Researcher: The starting design is a 94-residue minibinder against bis(5'-nucleosyl)-tetraphosphatase (symmetrical) from Geobacillus stearothermophilus.

Target: MAAIFHDYAKFRPVEEMKQIILAHNMPNDLLAYNSELWHAPVGAYLVQTEVGIDDPDVLDAIRYHTSGRAGMTLLEKIIYLADYIEPGRKFPGVEEVRRLAEEDLDHALLQAVKNTIAFLLEKRQLIYPDTIHAYNSLVREVKGEEKQ

Starting design: NRHLSLAERLRQAQAILQMLRFIMAIKSEARKFARELEKEPEKRREFLRRVRRLLREFAREDMEAIASLDFEKVAELMAKYTKEFFSIKAEIAQ

Here is the predicted structure of the unmutated complex.
């Protein structure tokens, strides 16, 4: 059991994901971006086709869990955040997000998306448009909450 | 669910992500073994059919356990279906 999980977590078959993305009507521009974004839509495709999970809310939550998007549902927000704060994540800023996640989903998520964008800017890497849309959407939601 | 705390919802989400990783790991191992069966297409077809059925059964039981917050069952299911996978692989290899 441990060997199978180790292989999956450590060695993702980039060429297999690329072929799935090309063959199955995923956004054409996804391949121009970091392959870390590919696992989510490929994963949604595989659980639908190979396993028979057909709930569109579940599939969308899997599909967008690494990029985010504008107007994420509660389930999408929760899966994005769960992936970001997963035990063993060690990147800078994750502990603040874990602390926020105890109290406030939207503030935790805004901080997570902000940290991701800041990292990509620092490394001069491309930012997938949905991630920017997620940031803007969360900023609007958080500001609406603060005016209550 | 409308009665779950944020902590409980996050734990369910982590279990769903773990389920996804398990499915992809089994598929990766199945693909490796299927390549070994390239010259035995009937064995390869039977192997892949049994793996697909295994993953459907796993996902059904795992989603039910996750919905019930039964995370001991989630761990048990992964162990059970790992054993089943290697049993299928061993049977086909004979």

How does it sit?

Modeller: Its first helix makes most of the contacts. Binder Leu10, Ala13, Ile16 and Leu17 cover a hydrophobic patch around target Ile78, Ile79 and Ala82. Binder Arg21 forms salt bridges with target Asp83 and Glu86, while the other two helices reach target Val51, Met1 and Ile4. Every structure and binding effect here is computed, not measured.

Researcher: In round one, is predicted binding worse or better with L20Y and K32A?

Modeller: Far better. Binder Leu20 rested against target Gly43. Tyr20 keeps that contact, reaches target Val47, Ile62 and His65, and hydrogen-bonds to the His39 backbone. Position 32 has no steady contact either way, so the ring and its hydroxyl probably explain the gain. Both edits enter the best design so far.

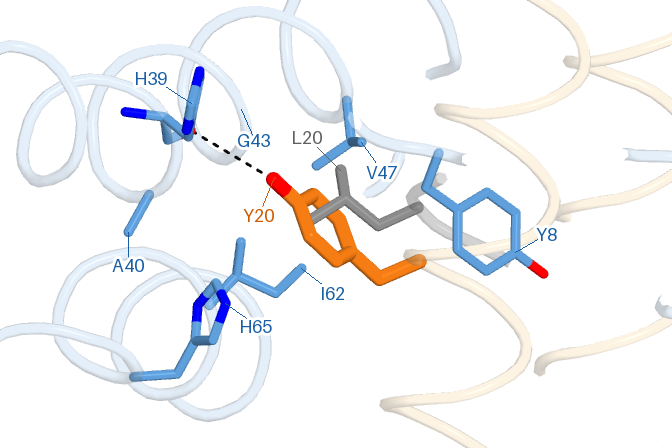
L20Y, with the old side chain gray, the new one orange, and target residues including His39, Gly43 and His65 blue. Throughout, dashed lines are the polar contacts of just the one model drawn; some don't hold up in repeat predictions, and the text doesn't count them.

Researcher: Is the L17K and R21A variant predicted to bind more strongly?

Modeller: No, far more weakly, with no reliable placement on the target. Binder Leu17 lay against target Ala82 and Asp83, and Arg21 paired with Asp83 and Glu86. Putting a charge in a hydrophobic spot and removing salt bridges could each hurt.

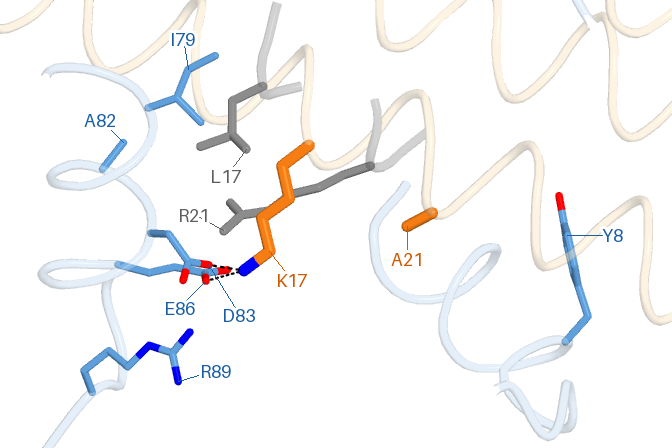
L17K and R21A near target Ala82, Asp83 and Glu86.

Researcher: Would L6R with M63F be a predicted gain or loss?

Modeller: A large loss. Binder Leu6 contacted target Leu74, whereas Arg6 only grazes Leu105. On the second helix, Met63 brushed target Val58, and Phe63 meets Asp55. Both may be mismatches: a charge beside leucine, and a greasy ring beside an acid.

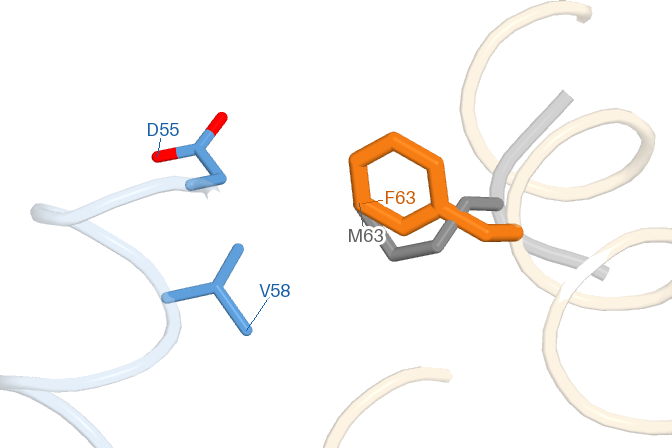
M63F near target Asp55 and Val58.

Researcher: With Y20L and R56S, is modelled binding tightened or loosened?

Modeller: Greatly loosened, and the binder shifts. Leu20 gives up tyrosine's hydrogen bond and keeps only target Gly43. Binder Arg56 leaned on target Val51, but the short serine hardly reaches Glu50. This supports tyrosine's value without isolating it.

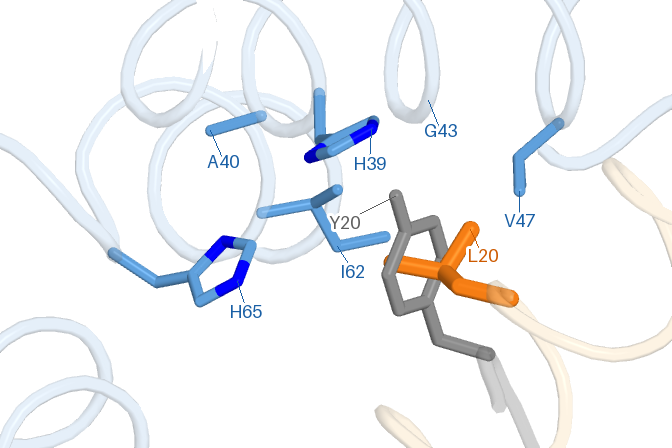
Y20L near target His39, Gly43, Ile62 and His65.

Researcher: What's the predicted outcome of K27Y with R56K?

Modeller: A large reduction. Binder Lys27 trades its salt bridge with target Glu50 for tyrosine packing against Leu46, while Lys56 still meets Val51. The lost bridge may matter, although binder Arg52 now pairs with Glu50.

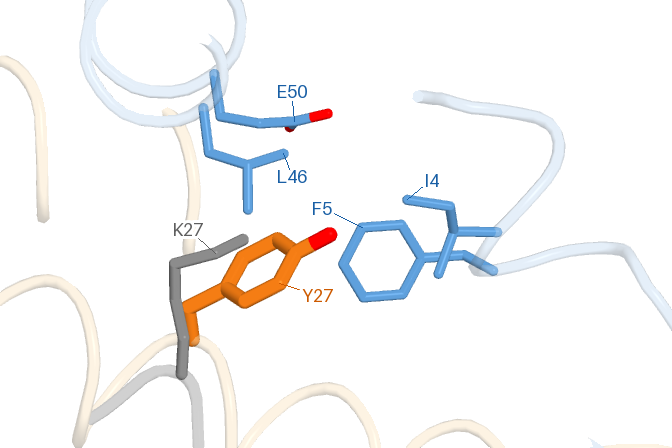
K27Y near target Leu46 and Glu50.

Researcher: Do M19I and Y20W make the binder stickier in the prediction?

Modeller: No, far less sticky, and its position becomes uncertain. Binder Met19 lay against target Ile53, and branched isoleucine may fit differently. Tryptophan is bulkier than Tyr20 and lacks its hydroxyl, so it may not suit the space by target His39.

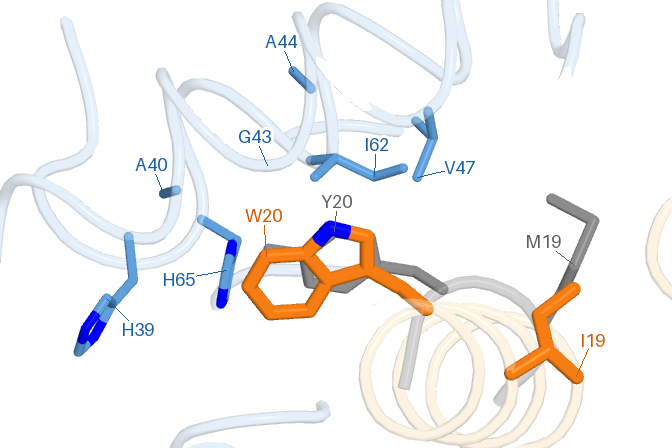
Y20W, made alongside M19I, near target His39, Gly43 and His65.

Researcher: Is predicted binding worse or better with L10N and M19L?

Modeller: Far worse, with no dependable binding arrangement. Binder Leu10 covered target Ile78, an unlikely partner for polar asparagine. Met19, beside target Ile53, is again replaced by a branched side chain, so either edit could be responsible.

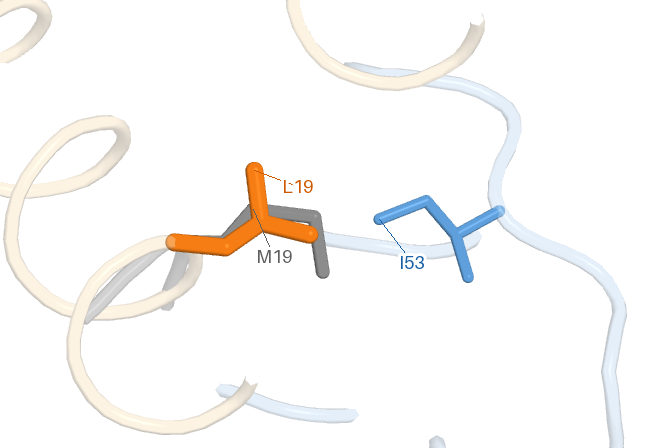
M19L near target Ile53.

Researcher: Is the A25T and A59E variant predicted to bind more strongly?

Modeller: No, far more weakly, and it finds no convincing position. Binder Ala25 sat against target Phe5, and Ala59 against Ile53. Glutamate may force bulk and charge onto a hydrophobic contact, and threonine is less comfortable in a helix than alanine.

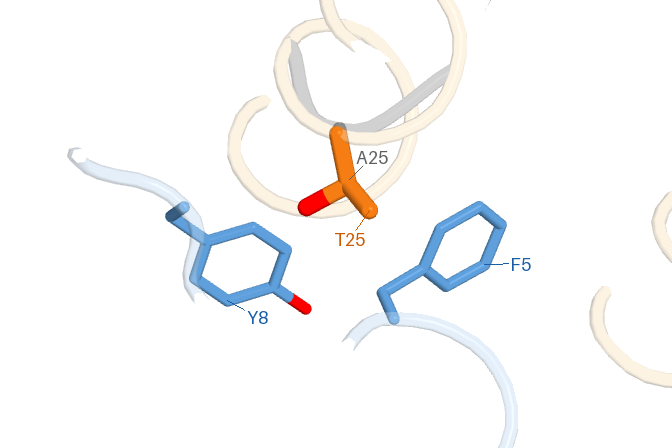
A25T laid onto the earlier design's pose, near target Phe5 and Tyr8.

Researcher: Would R52Y with T82R be a predicted gain or loss?

Modeller: A loss. Binder Arg52 skimmed target Thr49 and Glu50. Tyrosine packs against Glu50 but offers that acid no positive charge. On the third helix, Thr82's faint contact with target Phe5 disappears with arginine. Such marginal contacts leave the cause unclear.

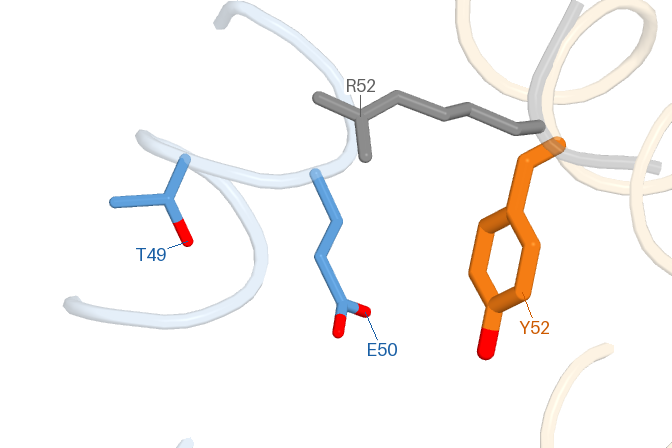
R52Y near target Thr49 and Glu50.

Researcher: With L6I and A25R, is modelled binding tightened or loosened?

Modeller: Seemingly neither, so they aren't kept. Binder Ile6 touches target Leu74 more lightly than leucine did, and Arg25 loses alanine's contact with target Phe5. Position 25 seems tolerant, which casts more suspicion on A59E earlier.

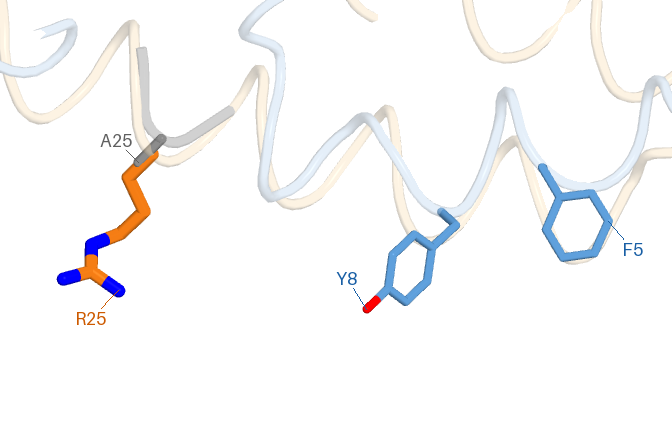
A25R near target Phe5 and Tyr8.

Researcher: What's the predicted outcome of A7P with A13G?

Modeller: An improvement, and both join the best design so far. Binder Ala7 had no steady contact, while Pro7 brushes target Glu102. Ala13 packed against target Ile78, while Gly13 only skims Ile78, Ile79 and Ala82. Binder Leu6 gains target Glu103 and Leu105, and Arg9 gains Ile78, though Ile16 and Tyr20 lose some packing. Proline and glycine usually weaken helices, but here they may let this end settle differently.

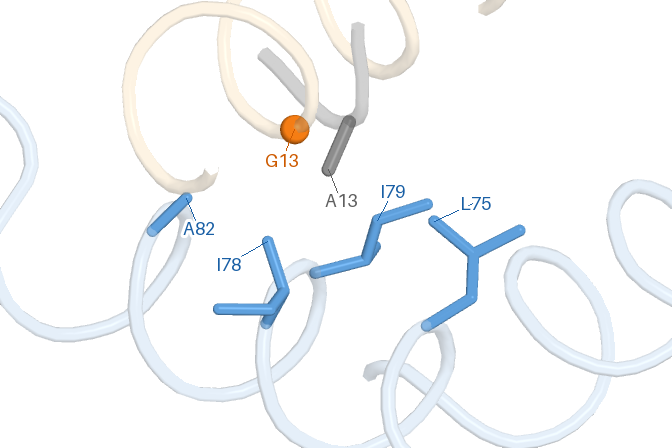
A13G near target Ile78, Ile79 and Ala82.

Researcher: Do R52A and M63N make the binder stickier in the prediction?

Modeller: No, less sticky. Binder Arg52 loses its light touch on target Thr49 and Glu50, and Met63 its touch on Val58. Binder Arg31 also ends up near target Arg12, which may add repulsion.

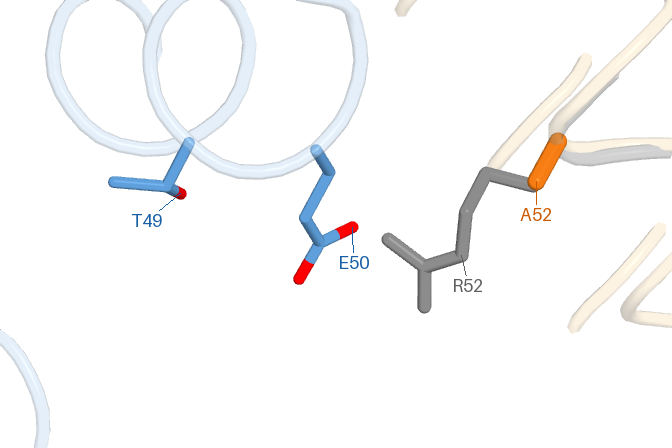
R52A near target Thr49 and Glu50.

Researcher: Is predicted binding worse or better with L6I and A25L?

Modeller: Neither, so the best design so far stands. Binder Leu6 spanned target Glu103, Asp104 and Leu105, and isoleucine keeps only Glu103. Position 25 swaps target Phe5 for Phe11. Both positions again appear to have some latitude.

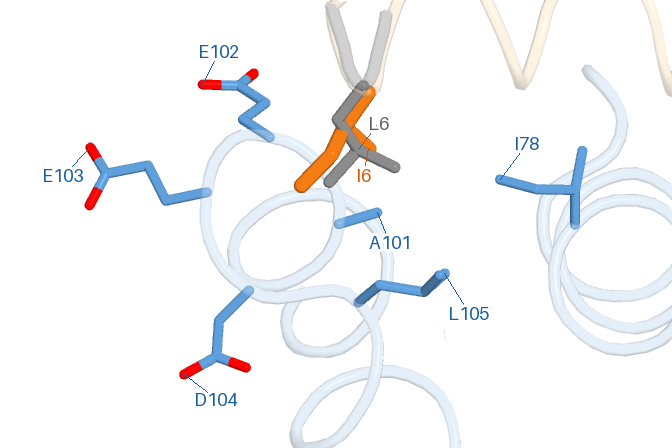
L6I near target Glu103, Asp104 and Leu105.

Researcher: Is the L10Q and M24F variant predicted to bind more strongly?

Modeller: No, far more weakly, with no trustworthy pose. Binder Leu10 covered target Ile78, Leu81 and Ala82, a patch that probably disfavors polar glutamine. Met24 lay against target Tyr8 and Leu46, where a rigid ring may be too bulky.

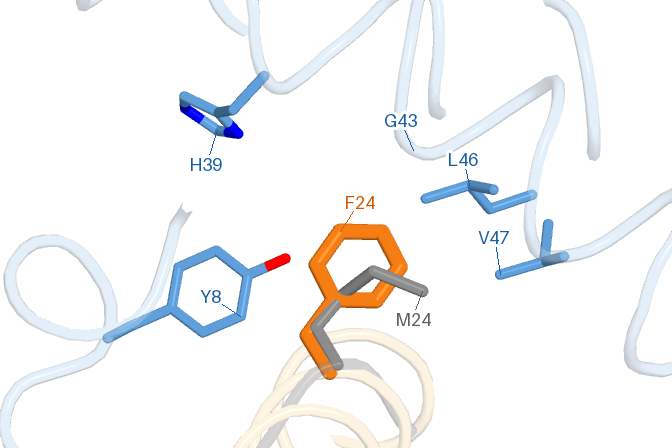
M24F laid onto the earlier design's pose, near target Tyr8 and Leu46.

Researcher: Would R56I with M63I be a predicted gain or loss?

Modeller: A large loss. Binder Ile56 meets target Val51 as arginine did, and position 63 goes from grazing target Val58 to packing against Ile53. Those contacts don't explain the drop, though binder Arg31 again nears target Arg12.

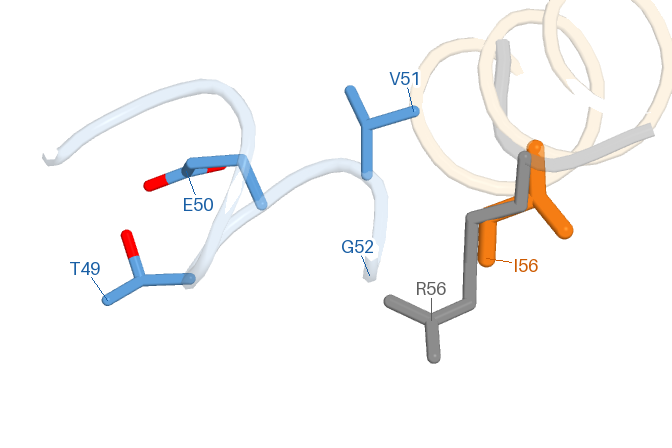
R56I near target Glu50 and Val51.

Researcher: With M24V and T82F, is modelled binding tightened or loosened?

Modeller: Loosened, by the look of it. Binder Val24 keeps target Tyr8 but loses Leu46, presumably being shorter than methionine. Phe82 packs against target Met1 and Phe5, which threonine only brushed, yet the pair still falls behind.

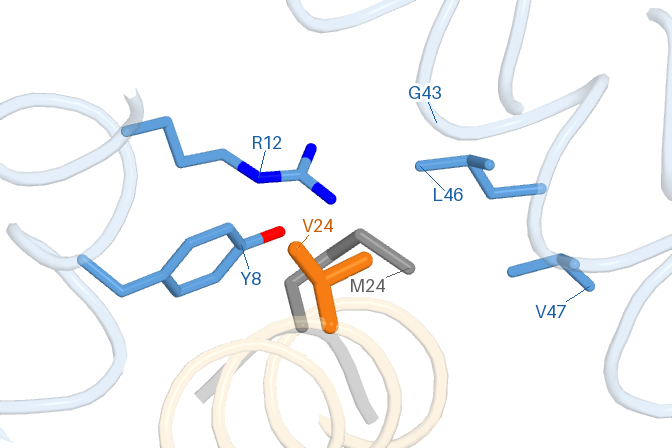
M24V near target Tyr8 and Leu46.

Researcher: Which design comes out best overall?

Modeller: The one carrying A7P, A13G, L20Y and K32A. It is predicted to bind far better than the start, with a confidently modelled interface.

Final design: NRHLSLPERLRQGQAILQMYRFIMAIKSEARAFARELEKEPEKRREFLRRVRRLLREFAREDMEAIASLDFEKVAELMAKYTKEFFSIKAEIAQ

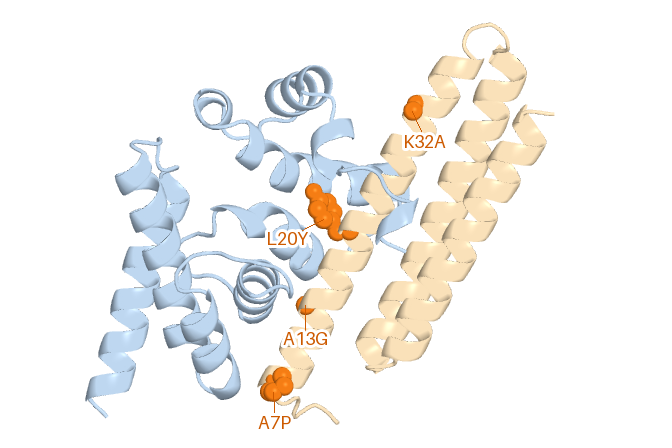
The whole final complex, with the target pale blue, the binder pale orange, and side chains that differ from the start as orange spheres.

Researcher: What does this target want from a binder?

Modeller: The edits came in pairs, so single-residue preferences are inferences. The predictions favor tyrosine at binder position 20, hydrogen-bonding to target His39 and packing against Gly43, Ile62 and His65. They favor leucines at 10 and 17 over the patch around target Ile78 to Ala82, and flexible methionines at 19 and 24 against target Ile53, Tyr8 and Leu46. Pro7 and Gly13 are favored together.

Positive side chains complete the interface: binder Arg21 with target Asp83 and Glu86, Lys27 with Glu50, and Arg31 with Glu16. On the second helix, the predictions favor keeping Arg52, Arg56, Ala59 and Met63. Position 25 tolerates variety, and 6 accepts isoleucine.

They argue against polar or charged residues at binder positions 10, 17 and 59, bulkier rings at 20 and 24, and giving up salt bridges.